Scientist: The target is dephospho-CoA kinase from Pseudomonadota: MQAEVIMFVVGITGGIGSGKSAATDYLAHQGITIVDADLASRVVVEPGQPALLAIAEHFGKHVITDDGALDRRALREIVFADPDALKALEGITHPAIGDELRRQIAASQSAYTVLVSPLLLETSQKELVDRVLVIDAPAELQVERTMTRDQVPEAQVAAIMKAQLERTKRLDQADDVAENHGSLEALHEQLQVLHQRYLELAQATS

The starting design is a 74-residue minibinder: SALEDLIPRLLRFFLMEYEAVVHKLGKGNKDANYAEFLRMQATLEKVLRSEGASDRQVLEALLTTMAIFRDAHQ

Predicted complex (target, then binder):
């Protein structure tokens, strides 16, 4: 039991292309520790990590390179071919990622800590945070219309509608919203206000 | 709706794996990043079709991967 350290944690999430990194860069510049779930997901499967050993035991040695690292291409071929393999991989990695996130949050020495995750609200990562900040952008800015010539208009419309539904679900779970309409300066002004509030909330929690 | 549950999980895996590709190769290595993106995208399409995804579901998933690509390189 860690009774002496109470860390106020702000979770930052948003849709693909919403500008989460711009928000975390600003807060890091203010001296706030940023715990990044994507980085943690790579750390837990590095050579020597327990999750990598578990992956090798489950999937076999062919998912390990000669240098002892995860052969990501080999793993992807297995996982994409078999939904049960995806489930098994998730069963190994999700607990390891959670443990790594808790470790990094516990090691933080800033006034509060940020956990940034594209999957914050869709996973148990939301249980690690005290407050949810959503970086919000218009749905059409979060959806690429096309990277190829072969996209059909019906699929583009459906993707925009799906992104708008997902955006609504995120906003319903947000404690705070920072709107990103393209101006970095406008985003920073909102973040400055939120940062001061988070400092106050962190002091009240202690 | 096993397929409806599977697609978001496959796209989350795609996101994590593509971010790992970009980390390994570096953002400035755009040609190599794009080649790997296209390989991953082709594999995802094949899997979705083998699991019975409609043309619409496949196109929606591929559009999401394009947003992942754009975000990783912004």
């Amino acid at each position: 039991m860690q009774a002496e350290v109470i860390m106020f944690v702000v979770g930052i999430t948003g849709g693909i292309g919403s500008g989460k990194s711009a928000a975390t860069d600003y807060l890091a510049h203010q001296g706030i520790t940023i715990v990044d779930a994507d980085l943690a997901s790579r750390v837990v499967v590095e050579p020597g990590q327990p999750a990598l050993l578990a992956i090798a035991e489950h999937f076999g040695k062919h998912v390990i390179t000669d240098d002892g690292a995860l052969d990501r291409r080999a793993l992807r071929e297995i996982v994409f071919a078999d939904p049960d393999a995806l489930k098994a991989l998730e069963g190994i990695t999700h607990p390891a990622i959670g443990d790594e996130l808790r470790r990094q949050i516990a090691a933080s020495q800033s006034a509060y800590t940020v956990l940034v995750s594209p999957l914050l609200l869709e996973t148990s990562q939301k249980e690690l945070v005290d407050r949810v900040l959503v970086i919000d952008a218009p749905a059409e800015l979060q959806v690429e219309r096309t990277m190829t010539r072969d996209q059909v208009p019906e699929a583009q419309v459906a993707a925009i509608m799906k992104a708008q539904l997902e955006r609504t679900k995120r906003l319903d779970q947000a404690d705070d919203v920072a709107e990103n309409h393209g101006s970095l300066e406008a985003l920073h002004e909102q973040l400055q206000v939120l940062h001061q509030r988070y400092l106050e909330l962190a002091q009240a929690t202690s | 709706s096993a397929l409806e549950d599977l697609i978001p999980r496959l796209l989350r895996f795609f996101l994590m794996e593509y971010e790992a590709v970009v980390h390994k190769l570096g953002k400035g290595n755009k040609d190599a990043n794009y080649a790997e993106f296209l390989r991953m995208q082709a594999t995802l399409e094949k899997v979705l079709r083998s699991e019975g995804a409609s043309d619409r579901q496949v196109l929606e998933a591929l559009l999401t991967t394009m947003a992942i690509f754009r975000d990783a390189h912004q």

Where do they meet?

Colleague: Binder helices 1 and 2 cover a hydrophobic patch around the target's F80, P83 and L86, beside its basic R72, R73 and R76. Helix 3 reaches the target's I16 and the region around A155. All structures and binding effects here come from computer models, not measurements.

Scientist: The first step is the binder mutation R12→W, where arginine rests against the target's L119.

Colleague: Predicted binding is essentially unchanged, so the start remains the running best. Tryptophan reaches the target's P118 as well as L119, apparently without net benefit.

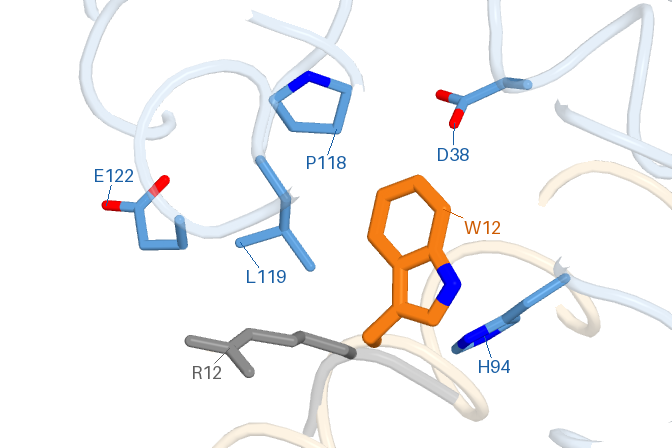
R12→W, with the old side chain gray, the new one orange, and target residues including P118 and L119 blue. Each close-up shows one of several predicted models, with close polar atoms joined by dashes; only those that persist from model to model count as bonds in the text.

Scientist: What about E36→Y? This helix 2 glutamate forms salt bridges with the target's R73 and R76.

Colleague: That is predicted to weaken binding greatly. No reliable bound arrangement emerges, plausibly because tyrosine cannot supply the negative charge those arginines pair with.

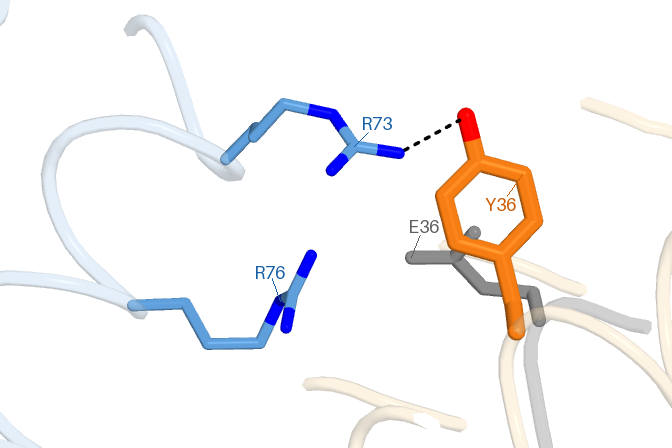
E36→Y beside target R73 and R76.

Scientist: And R12→N, replacing that arginine next to the target's L119?

Colleague: It is predicted to strengthen binding and becomes the running best. Asparagine still touches L119, so the contacts don't explain the gain, though a smaller side chain may fit more easily.

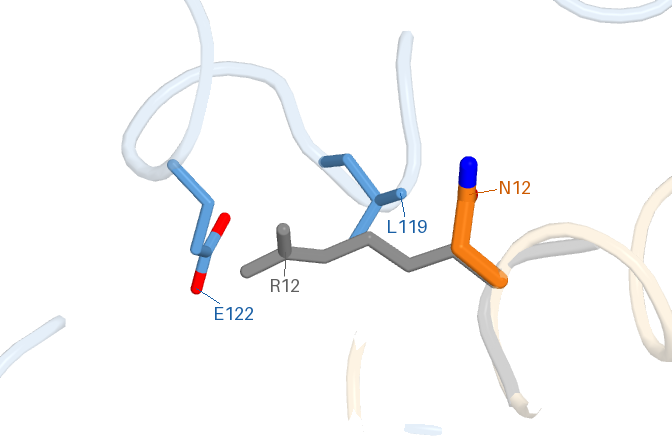
R12→N near target L119 and E122.

Scientist: E51→D shortens a helix 2 glutamate that only grazes the target's P83.

Colleague: Binding is predicted to diminish sharply, and the binder's placement becomes uncertain. Since the charge is preserved, the cause may be aspartate's shorter reach or its poorer fit in a helix.

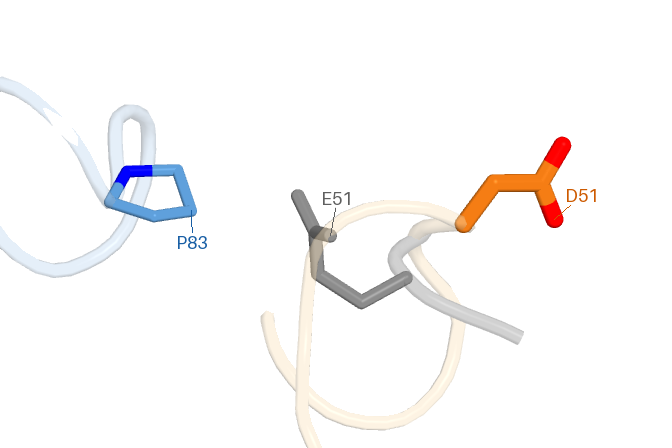
E51→D beside target P83.

Scientist: In helix 1, R9 touches the target's L86 and forms a salt bridge with its E90. What does R9→K do?

Colleague: It is predicted to weaken binding severely, leaving no dependable model of the complex. Lysine keeps the charge, so arginine's reach and broad hydrogen-bonding tip probably matter.

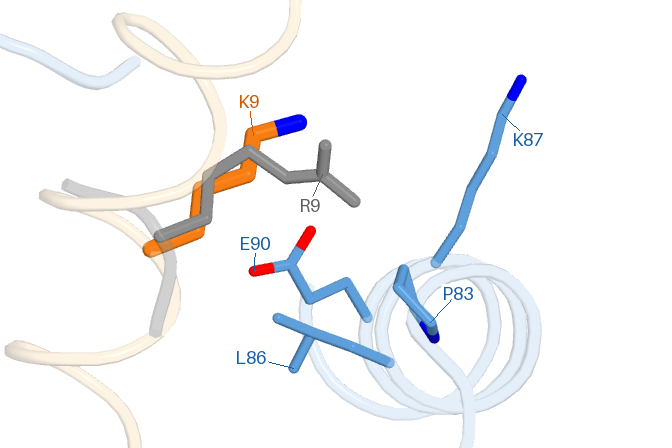
R9→K with target L86 and E90.

Scientist: How about A20→Q, where a helix 1 alanine lies against the target's R72?

Colleague: The prediction is much weaker binding. Glutamine contacts both R42 and R72 of the target, but may crowd a spot better suited to a small residue.

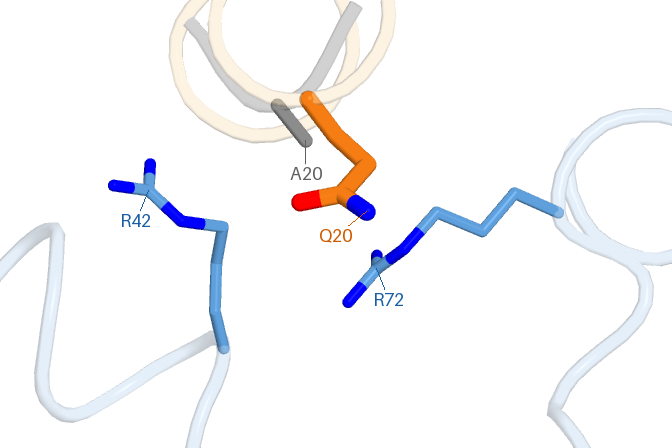
A20→Q near target R42 and R72.

Scientist: L44→Q changes a helix 2 leucine in contact with the target's F80.

Colleague: This is predicted to diminish binding greatly, and the binder cannot be placed with confidence. A polar amide is probably a poor substitute for leucine against that aromatic ring.

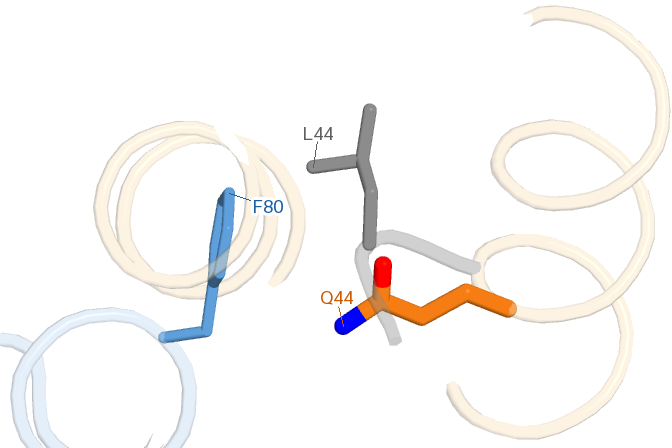
L44→Q overlaid on the earlier design's pose, beside target F80.

Scientist: What if E36, paired with the target's R73 and R76, keeps its shape through E36→Q?

Colleague: Binding is predicted to weaken. Glutamine only brushes those arginines, and a new hydrogen bond from binder R70 to the backbone of target R145 doesn't compensate. Both neutral replacements suggest that the charge matters.

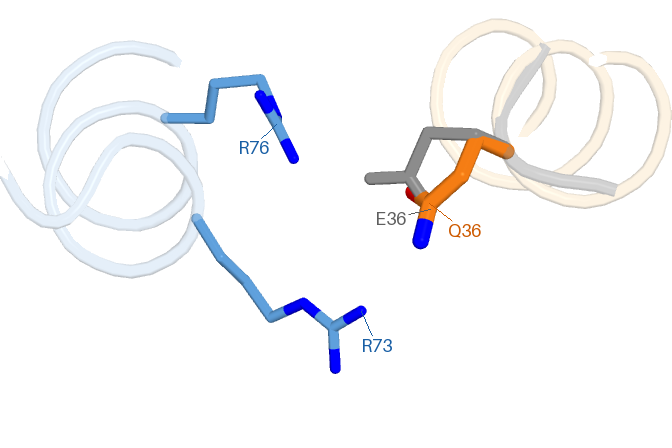
E36→Q with target R73 and R76.

Scientist: A20→E puts an acid where alanine meets the target's R72.

Colleague: It is predicted to diminish binding, despite new salt bridges to the target's R42 and R72. The loss is smaller than with glutamine, so charge pairing may partly repay the cost of extra bulk.

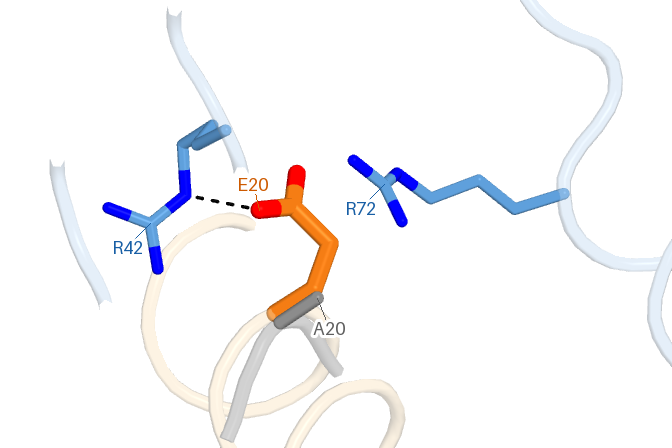
A20→E beside target R42 and R72.

Scientist: And L6→S? That helix 1 leucine leans on the target's P83.

Colleague: Predicted binding weakens drastically. Serine makes no lasting contact with the target, probably being too short and polar to cover the proline ring.

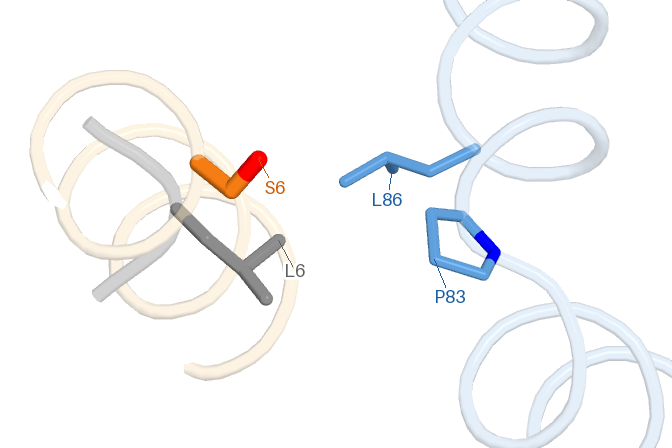
L6→S near target P83 and L86.

Scientist: E17→Y replaces a helix 1 glutamate that is salt-bridged to the target's R72 and R76 and lies along the latter.

Colleague: The mutation is predicted to diminish binding steeply, with no trustworthy pose. As at binder position 36, the arginine cluster seems to need an acidic partner.

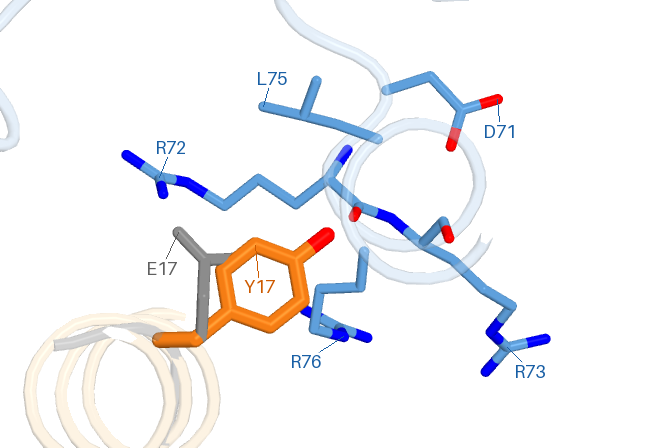
E17→Y overlaid on the earlier design's pose, near target R72, R73 and R76.

Scientist: What happens with T43→L, where a helix 2 threonine touches the target's F80?

Colleague: It is predicted to boost binding greatly, and joins N12 in the running best. Leucine keeps the F80 contact and reaches the target's E77. It probably covers the ring better, and it also favors a helix more than threonine does.

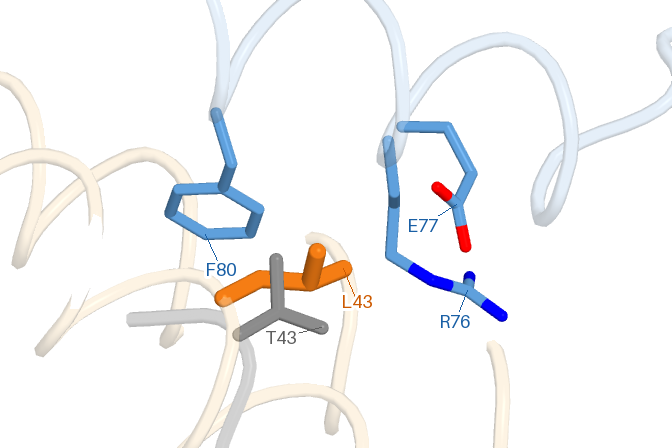
T43→L with target R76, E77 and F80.

Scientist: Take L10→T/E19→I/A67→S. In helix 1, L10 sits against the target's F80 and L86, while E19 skims its D38 and R42. In helix 3, A67 meets target I16.

Colleague: Together they are predicted to weaken binding greatly, and the modelled complex is unreliable. Making hydrophobic contacts more polar could be responsible, but no single mutation can be blamed.

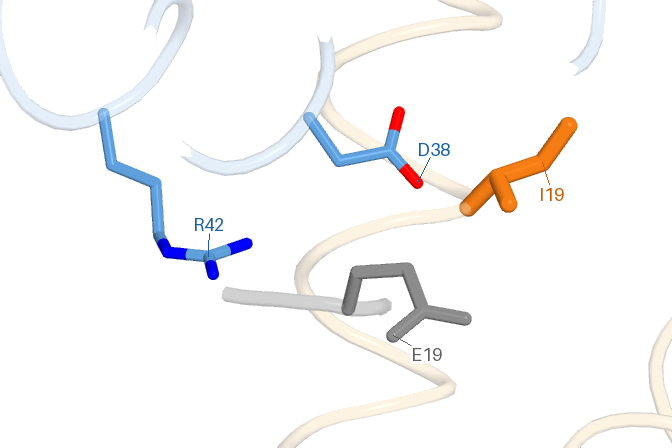
E19→I overlaid on the earlier design's pose, near target D38 and R42.

Scientist: How does E51→Q fare? In the running best, that glutamate rests on the target's P83.

Colleague: Predicted binding stays about level, so E51 is retained. Glutamine preserves the P83 contact. Set against aspartate, this suggests that length or helix preference matters more here than charge.

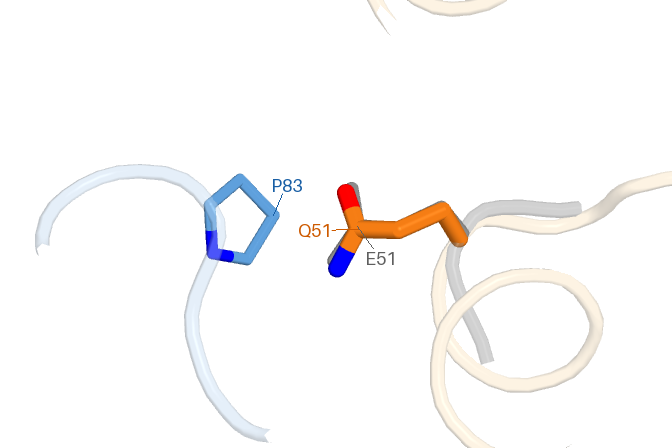
E51→Q beside target P83.

Scientist: M66→E alters a helix 3 methionine that now lightly contacts the target's T146.

Colleague: Binding is predicted to strengthen, and E66 is carried forward. Glutamate makes similarly faint contact with T146, which leaves the gain unexplained.

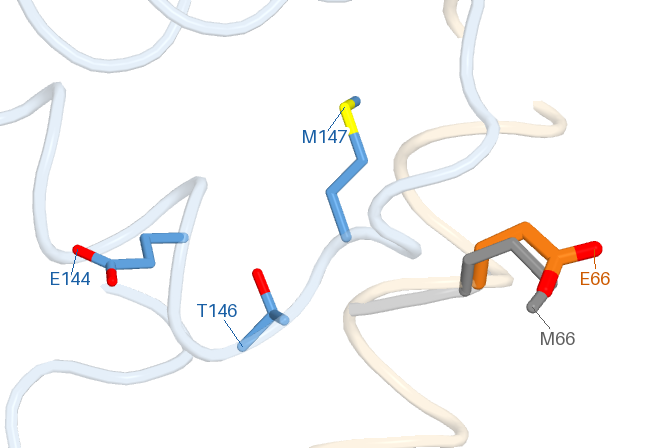
M66→E near target E144, T146 and M147.

Scientist: And V47→G/S50→K/L59→A? In helix 2, V47 touches the target's F80 and S50 has no stable target partner. In helix 3, L59 grazes target A155.

Colleague: The combination is predicted to boost binding and becomes the running best. G47 hardly reaches F80, K50 hydrogen-bonds to the backbone of target A81, and A59 settles against target V152. Binder L43 also gains contact with target R76. The new contacts may outweigh the reduced cover on F80, but the mutations' individual effects can't be separated.

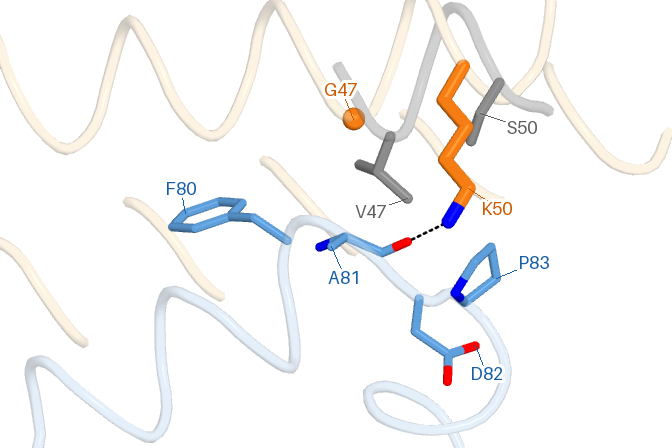
V47→G/S50→K beside target F80, A81 and P83.

Scientist: Which design is best overall?

Colleague: The one carrying R12→N/T43→L/V47→G/S50→K/L59→A/M66→E. It has a confidently modelled interface and is predicted to bind far more strongly than the start: SALEDLIPRLLNFFLMEYEAVVHKLGKGNKDANYAEFLRMQALLEKGLRKEGASDRQVAEALLTTEAIFRDAHQ

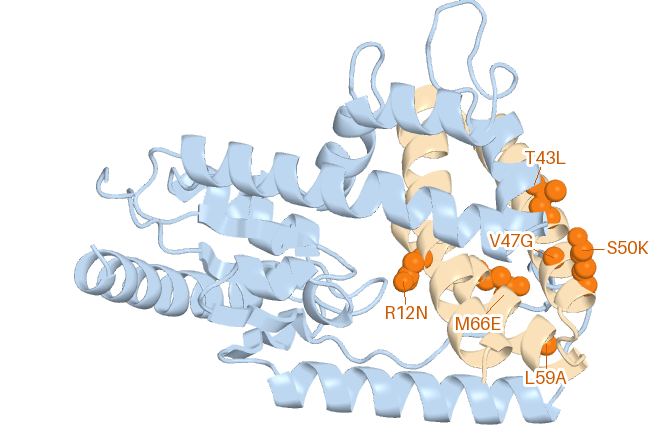
The final complex, with the target pale blue, the binder pale orange, and side chains that differ from the start as orange spheres.

Scientist: So what does this target want from a binder?

Colleague: The predictions favor hydrophobic cover over the target's F80, P83 and L86, supplied by binder leucines at 6, 43 and 44. Binder L10 and F13 share that patch, though neither is varied alone. Around it they favor specific charge pairs: binder E17 and E36 facing the target's arginine cluster, and binder R9 facing its E90.

Elsewhere on the binder, they prefer a small alanine at 20, asparagine at 12, glutamate or glutamine at 51, and glutamate at 66, with G47, K50 and A59 supported only as a set. They disfavor polar replacements on the hydrophobic patch, loss of the acids at 17 or 36, and larger residues at 20, even one that adds salt bridges. Keeping the charge is no guarantee either, since lysine at 9 and aspartate at 51 are both predicted to weaken binding greatly.